Q: What is the target?

A: It is a protein from Microbulbifer annotated as containing an antitoxin Xre/MbcA/ParS-like toxin-binding domain. The sequence used here may be just one domain.

Q: Here are the starting sequences.

Target: MHKIQVDPEHALAEGFFGAAAALGLGNTELMAVLGLSRSSLGRLKQGGTIDPCSKTGEIAMLVIRIYRSLVPLNGGDTANIRHFMQTYNHHLGGRPLELIQRIDGLARTCNYLDAIRGAA

Binder: DDEDEEFVEEIIEENEDVLLELIENGMPDLAFYLLFYFIAKVIDEIEDDDEETRAELRFQAAIQFDEWLKQ

Predicted starting complex, target first:
Amino acid sequence: MHKIQVDPEHALAEGFFGAAAALGLGNTELMAVLGLSRSSLGRLKQGGTIDPCSKTGEIAMLVIRIYRSLVPLNGGDTANIRHFMQTYNHHLGGRPLELIQRIDGLARTCNYLDAIRGAA
Amino acid sequence: DDEDEEFVEEIIEENEDVLLELIENGMPDLAFYLLFYFIAKVIDEIEDDDEETRAELRFQAAIQFDEWLKQ
């Protein structure tokens, strides 16, 4: 009961949608973050795979990286993590939930959180 | 606390082969998120725990994975 039995494409999709939900991303945010139409997002949710080598996969991993960084900074508290995403951050110059919808804002958010954690 | 730490440690040990495969393919963030997501799903299914305990288990998953990577 304690062995994980998934391939990387399913693991990335499952992990991405799980992290996105914990960060408070709804369908509107997901469409913008992934650059997908509503119908394409729907098929992605149903199909359950993201290719880790694709541009979608690279974006998905960055979103998961944000979630990973926020967990230790917030003691694992989902409400505090969502508050961070929704609140204007003066160092980033915007709300992370909005910033990550563009690739430059996504990268800046990842780098900012890495610096706060002491990661290089 | 000791039970929370042991729970996370056991899951990491039981899944080292899958985690190592992902790390060796250049996907260490995905390895963490697979482990963390699995733990989070199990935590969410525990009916008697409160959100404070769930938060502690998520925190333990994050720090113990980082320590595991150093080995």

Where do the two meet?

A: The 71-residue, three-helix minibinder lies across a largely helical site. It runs from the target's N-terminal tail and the helix bearing Ala11 and Glu14, over the helix from Met61 to Pro72, to the loop around Gly76. All structures and outcomes discussed here are model predictions; none comes from an experiment.

Q: What does Y33W, in the binder's second helix, do?

A: It scores level with the start, which remains the current lead. Tyr33 rests on the target's Ile64, whereas the larger tryptophan lies over Gly15, Gly18, Ala19 and Tyr67, trading one contact surface for another.

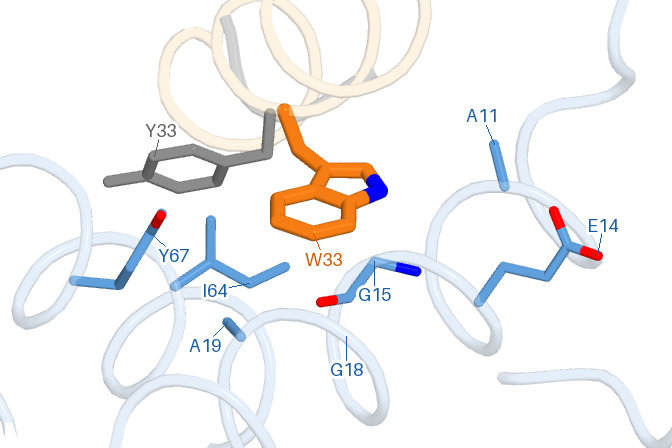
Y33W near the target's Gly15, Gly18, Ile64 and Tyr67, with the old side chain gray, the new one orange and target residues blue. Dashes in these pictures mark polar contacts in a single prediction; the discussion ignores those that don't recur across predictions.

Q: And Y33W together with E5R?

A: The pair is expected to enhance affinity and becomes the current lead. Trp33 moves from the target's Ile64 to Gly15, while position 5, in the first helix, has no lasting target contact with either residue. Since Y33W alone is neutral, Arg5 probably contributes, perhaps by easing repulsion within the binder's very acidic N-terminus.

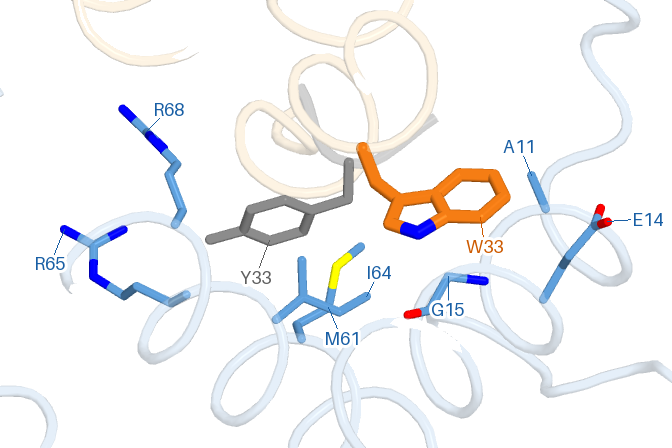
Y33W near the target's Gly15 and Ile64.

Q: How does R58I fare in the third helix?

A: It scores below the current lead and is dropped. Arg58 lies against the target's Gly76 and hydrogen-bonds to its backbone. Isoleucine touches Val71 instead, but its side chain cannot donate a hydrogen bond, which probably matters beside this loop.

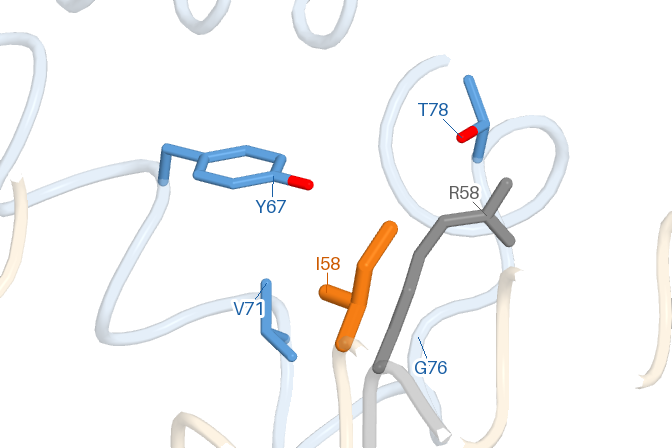
R58I near the target's Val71, Gly76 and Thr78.

Q: What about D29K?

A: This change is expected to reduce affinity sharply and is discarded. Asp29, early in the second helix, sits against the target's Ile64 and forms salt bridges with Arg65 and Arg68. With lysine, no reliable binding arrangement emerges, likely because a positive charge now faces two arginines.

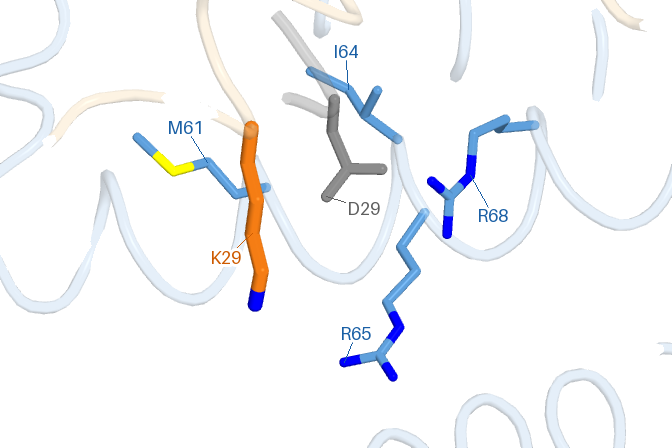
D29K near the target's Ile64, Arg65 and Arg68.

Q: What happens with F38W and I63M?

A: The variant scores below the current lead, so neither stays. Phe38, in the second helix, touches the target's His2, a contact tryptophan fails to hold. Position 63, in the third, only grazes Pro72 either way. The lost contact may matter, but the two effects cannot be separated.

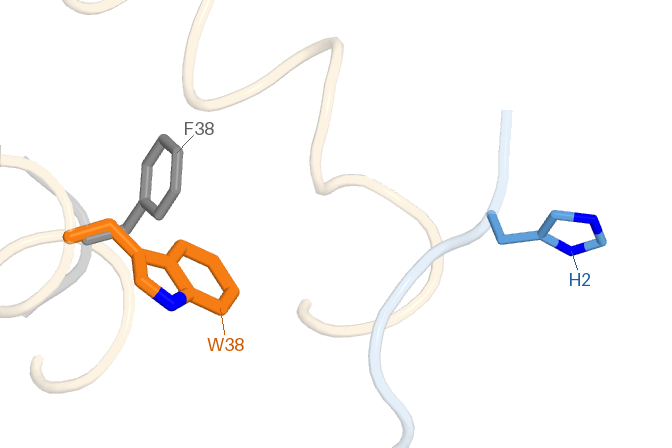
F38W near the target's His2.

Q: And E14Q in the binder's first helix?

A: It is expected to reduce affinity and is set aside. The binder's Glu14 only brushes the target's His2, whereas glutamine touches Met1 and hydrogen-bonds to the His2 backbone, with its own backbone bonded to Lys3. Across the interface, the binder's Ala55 loses the target's Gly76. Closer contact with the tail brings no net benefit here.

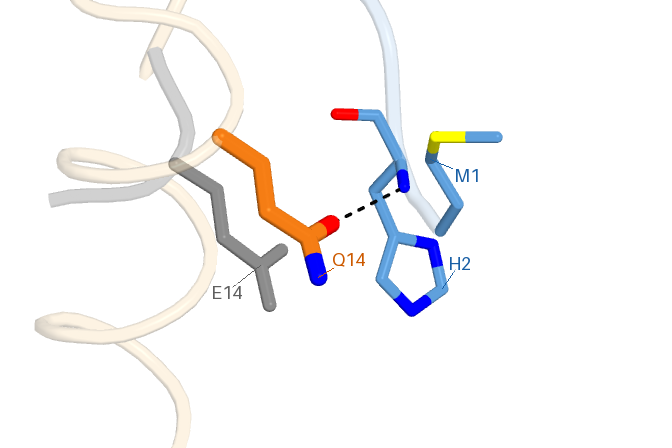
The binder's E14Q near the target's Met1 and His2.

Q: How do V18I, P28R and L34F do together?

A: They score below the current lead and are not kept. In the first helix, Val18 nestles against the target's Ile4 and Val6, while isoleucine merely skims Ile4. In the second, Arg28 leans on the target's Arg68, which proline hardly reaches, and Phe34 meets Ile4 and Val6 instead of leucine's partner, Ala11. Rearranged packing or neighboring positive charges could be responsible.

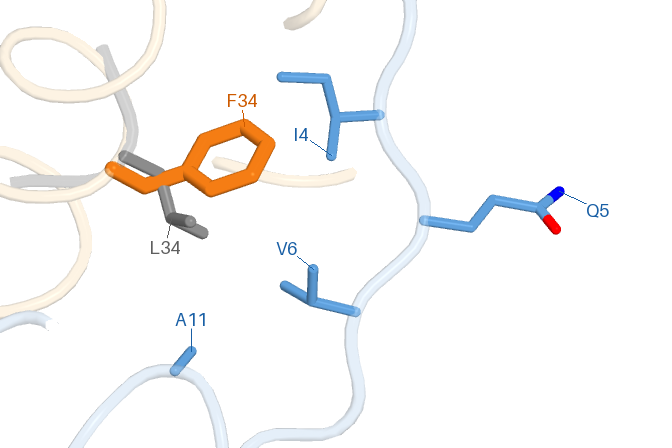
L34F near the target's Ile4, Val6 and Ala11.

Q: What does E14T do in the binder?

A: Expected affinity is reduced, and the current lead stands. Threonine lies against the target's Met1 and His2, with a backbone hydrogen bond to Lys3, where glutamate only skirts His2. Both replacements here remove a negative charge, so the acid may help through longer-range attraction to the target's basic tail.

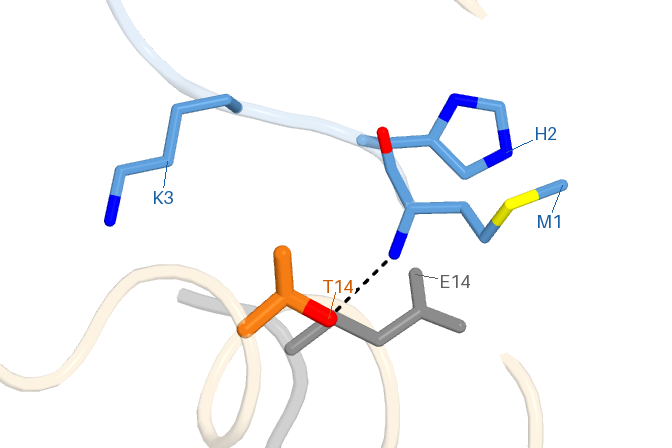
The binder's E14T near the target's Met1, His2 and Lys3.

Q: What about D29E with F59W?

A: This pair scores below the current lead and is left behind. Glu29 keeps the salt bridges to the target's Arg65 and Arg68 and extends to Met61. Trp59, in the third helix, covers Pro72 and Gly75 as phenylalanine does. The binder's Trp33 gains Ile64 and its Ile63 gains Pro72, but its Phe32 loses Tyr67. The contacts give no clear explanation, though either larger side chain may fit less comfortably.

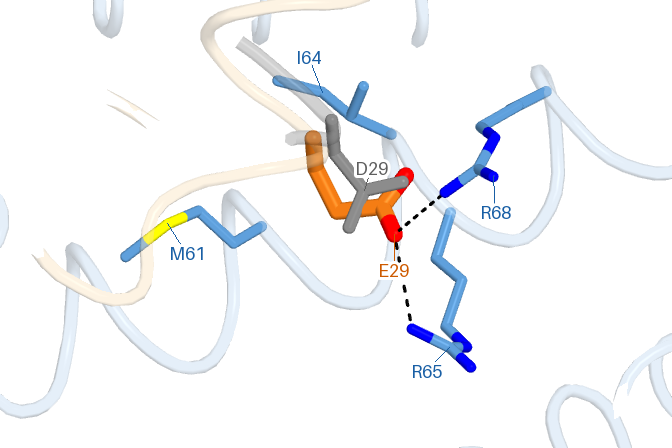
D29E near the target's Met61, Ile64, Arg65 and Arg68.

Q: And Y37K in the second helix?

A: It is expected to enhance affinity, making this variant the current lead. Tyr37 rests against the target's Glu14, whereas lysine forms a salt bridge with it. A complementary charge appears to suit that carboxylate better than an aromatic ring.

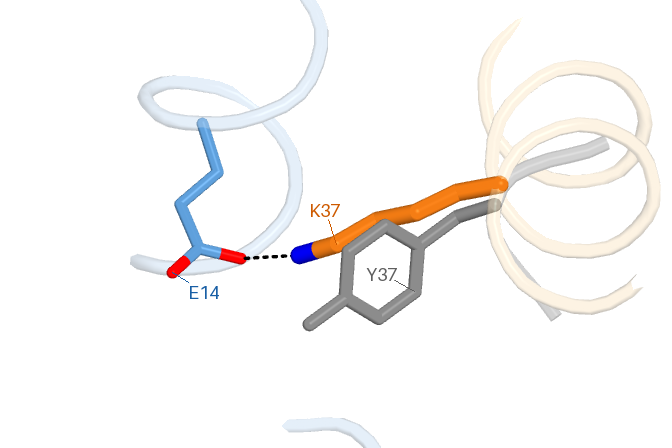
Y37K near the target's Glu14.

Q: How do M27F and L30V fare?

A: Together they score below the current lead and are dropped. Phe27, in the loop before the second helix, retains methionine's contacts with the target's Pro52 and Met61. Val30 keeps Ala11 and Leu12 and adds Met61, but the binder's Leu34 loses Val6. This hydrophobic patch may prefer flexible methionine or the longer leucine.

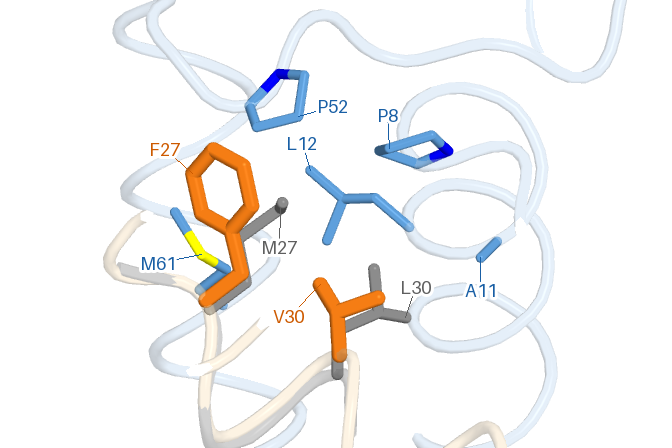
L30V and M27F near the target's Ala11, Leu12, Pro52 and Met61.

Q: What comes of E21Q with A62S?

A: The variant scores above the current lead and replaces it. In the first helix, Glu21 has no persistent partner, but glutamine hydrogen-bonds to the backbone of the target's Val6. In the third, Ser62 keeps alanine's contacts with Val71 and Pro72. The binder's Phe32 gains Val71, while its Glu14 and Asn15 lose their bonds to the target's tail. The new hydrogen bond is a plausible contributor, though neither change is tested alone.

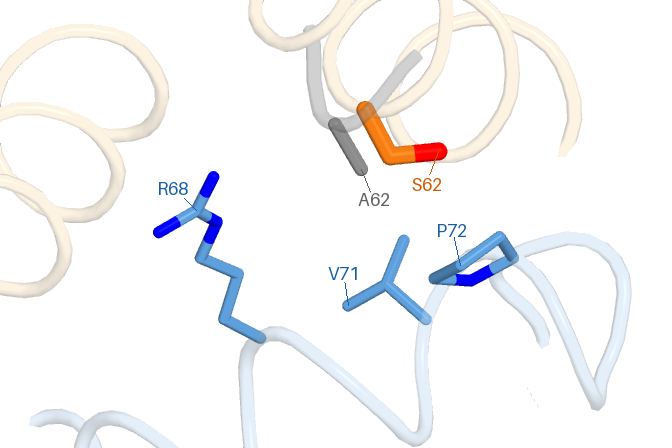
A62S near the target's Val71 and Pro72.

Q: What about D49V?

A: It is expected to enhance affinity and is carried forward. Position 49, in the loop between the second and third helices, stays clear of the target with either residue, so contacts do not explain the gain. Removing a charge from a crowded acidic stretch might help the binder itself.

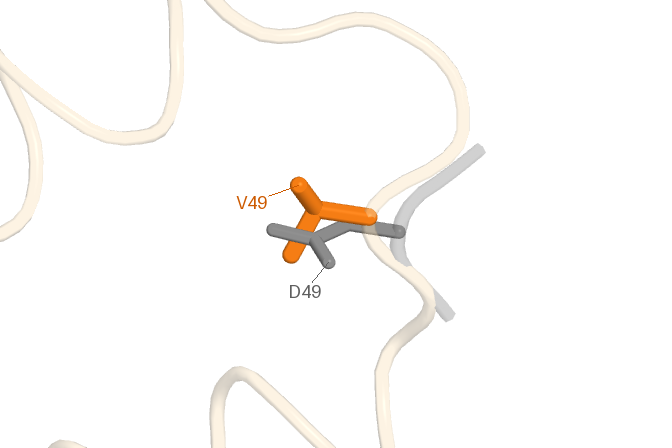
D49V, with no target residue close enough to be drawn.

Q: And F32L, F59L and F65I together?

A: They score far below the current lead and are discarded. Phe32, in the second helix, contacts the target's Tyr67, Arg68 and Val71. In the third, Phe59 covers Pro72 and Gly75, and Phe65 lies against Arg68. With all three replaced, the model finds no dependable placement for the binder. Smaller aliphatic side chains probably cannot supply the same broad surface, though which ring matters most is unknown.

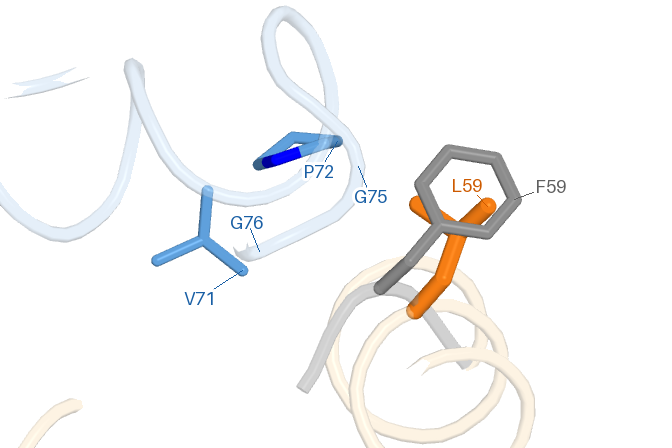
F59L near the target's Pro72 and Gly75.

Q: What do V18Y, L30M and F59N do?

A: A large reduction in affinity is expected, so none is kept. Tyr18 adds the target's Ile4 to valine's contact with Val6, and Met30 retains Ala11 and Leu12. Asn59 still touches Gly75 but loses Pro72. The binder's Gln21 also loses its bond to Val6, and its Asp29 packs less closely with Arg68. Uncovering the proline is one possible cause among several.

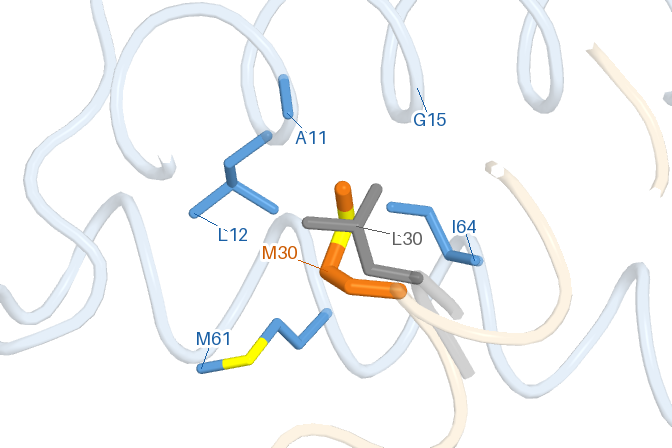
L30M near the target's Ala11 and Leu12.

Q: What happens with W33Y, restoring the original residue?

A: It scores far below the current lead, so Trp33 stays. Both rings contact the target's Gly15, Gly18, Ala19 and Tyr67. With tyrosine, the binder's Gln21 loses its bond to Val6, while its Asn15 returns to Lys3 and Ile4. Tryptophan may fill this shallow surface better, but because the opposite swap is neutral in the starting design, its value seems to depend on the other changes.

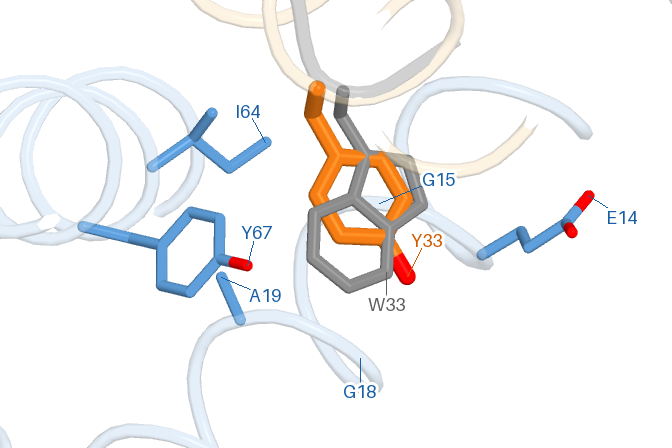
W33Y near the target's Gly15, Gly18, Ala19 and Tyr67.

Q: How about R58T with S62M?

A: These are expected to reduce affinity greatly and are set aside. Thr58 loses arginine's hydrogen bond to the target's Gly76, and Met62 keeps Val71 but leaves Pro72. The binder shifts: its Glu14 and Asn15 regain bonds to the tail, while Gln21, Asp29 and Phe32 give up contacts with the target's Val6, Arg68 and Val71, respectively. The missing bond echoes R58I, and methionine may be too bulky for its spot.

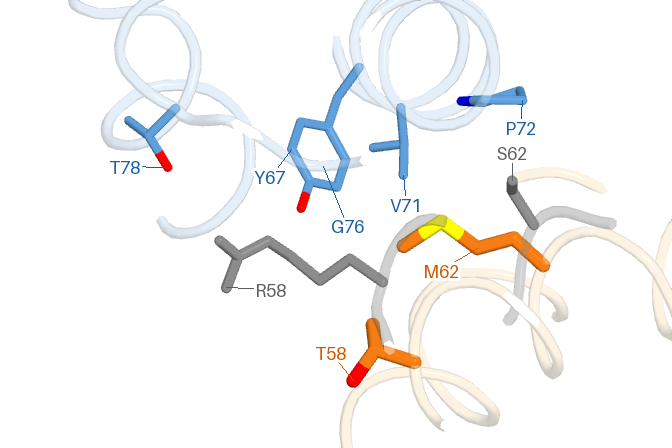
S62M and R58T near the target's Val71, Pro72 and Gly76.

Q: And K70A?

A: This variant scores above the current lead and takes its place. Near the end of the third helix, neither lysine nor alanine holds a target contact, so the interface offers no explanation. Alanine's strong preference for helices might play a part.

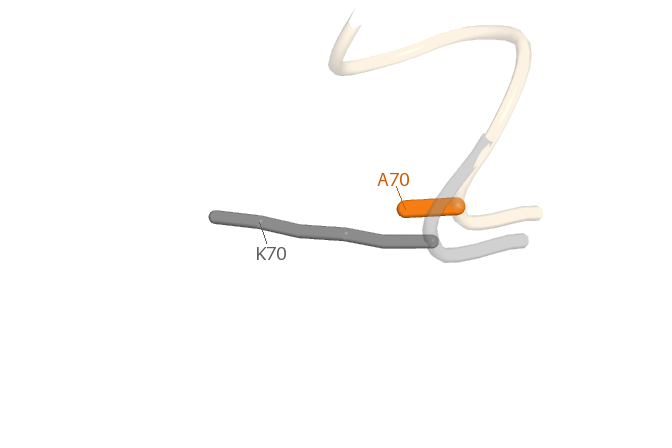
K70A, with no target residue close enough to be drawn.

Q: What about F36M, K41E and I63K?

A: The combination is expected to enhance affinity and becomes the current lead. In the second helix, Met36 keeps the target's Tyr67 but gives up phenylalanine's contact with Val71, and position 41 has no regular partner before or after. Lys63 drops isoleucine's faint touch on Pro72, while the binder's Ala55 gains the target's Asp77. These small shifts do not clearly account for the gain, and no single change can be credited.

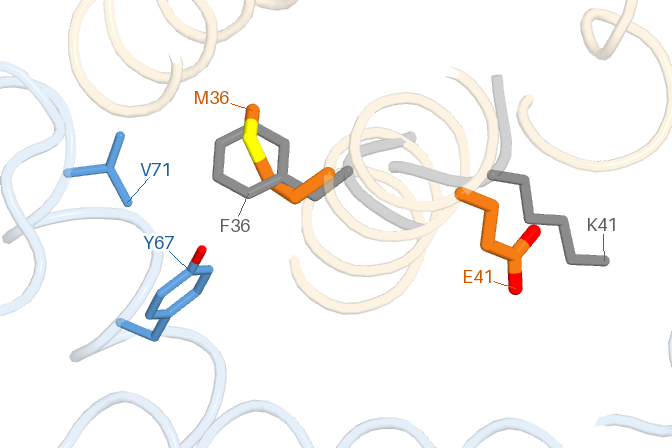
F36M and K41E, with the target's Tyr67 and Val71.

Q: Which design is best overall?

A: That last variant, which scores far above the start and has a confidently predicted interface. It carries E5R, E21Q, Y33W, F36M, Y37K, K41E, D49V, A62S, I63K and K70A.

Final binder: DDEDREFVEEIIEENEDVLLQLIENGMPDLAFWLLMKFIAEVIDEIEDVDEETRAELRFQASKQFDEWLAQ

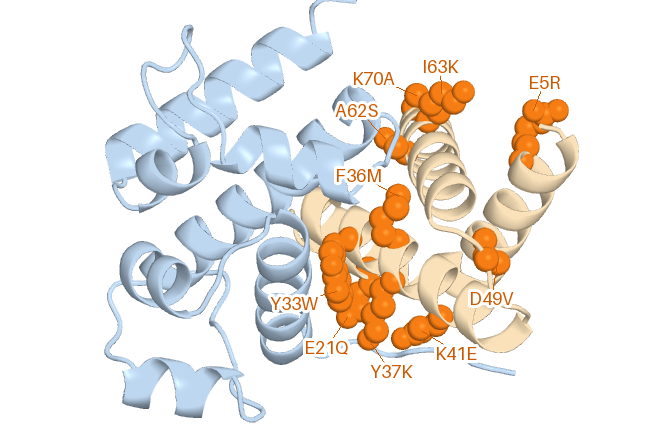
The final complex, with the target pale blue, the binder pale orange and side chains that differ from the start as orange spheres.

Q: What does this target want from a binder?

A: The predictions favor complementary charges: binder Asp29 facing the target's Arg65 and Arg68, and Lys37 facing its Glu14. Binder Asp66 also pairs with Arg68 and Arg117, and Asp17 with Lys3, though neither is varied. Hydrogen-bond donors appear to suit the exposed backbone, with binder Arg58 reaching the target's Gly76 and Gln21 reaching Val6.

For packing, they favor binder Trp33 over the target's Gly15, Gly18 and Ala19, and phenylalanines at 32, 59 and 65 along the surface from Tyr67 to Gly75. Binder Val18, Met27 and Leu30 cover the hydrophobic patch from the target's Val6 to Met61, and a small residue at 62 fits beside Pro72. Those preferences, apart from tryptophan, rest on combined changes.

The predictions argue against a positive charge at binder position 29, short side chains at 58, neutralizing the binder's Glu14, or removing the three phenylalanines together. Extra contacts alone are a poor guide, and positions away from the interface, such as 49 and 70, can also improve predicted affinity.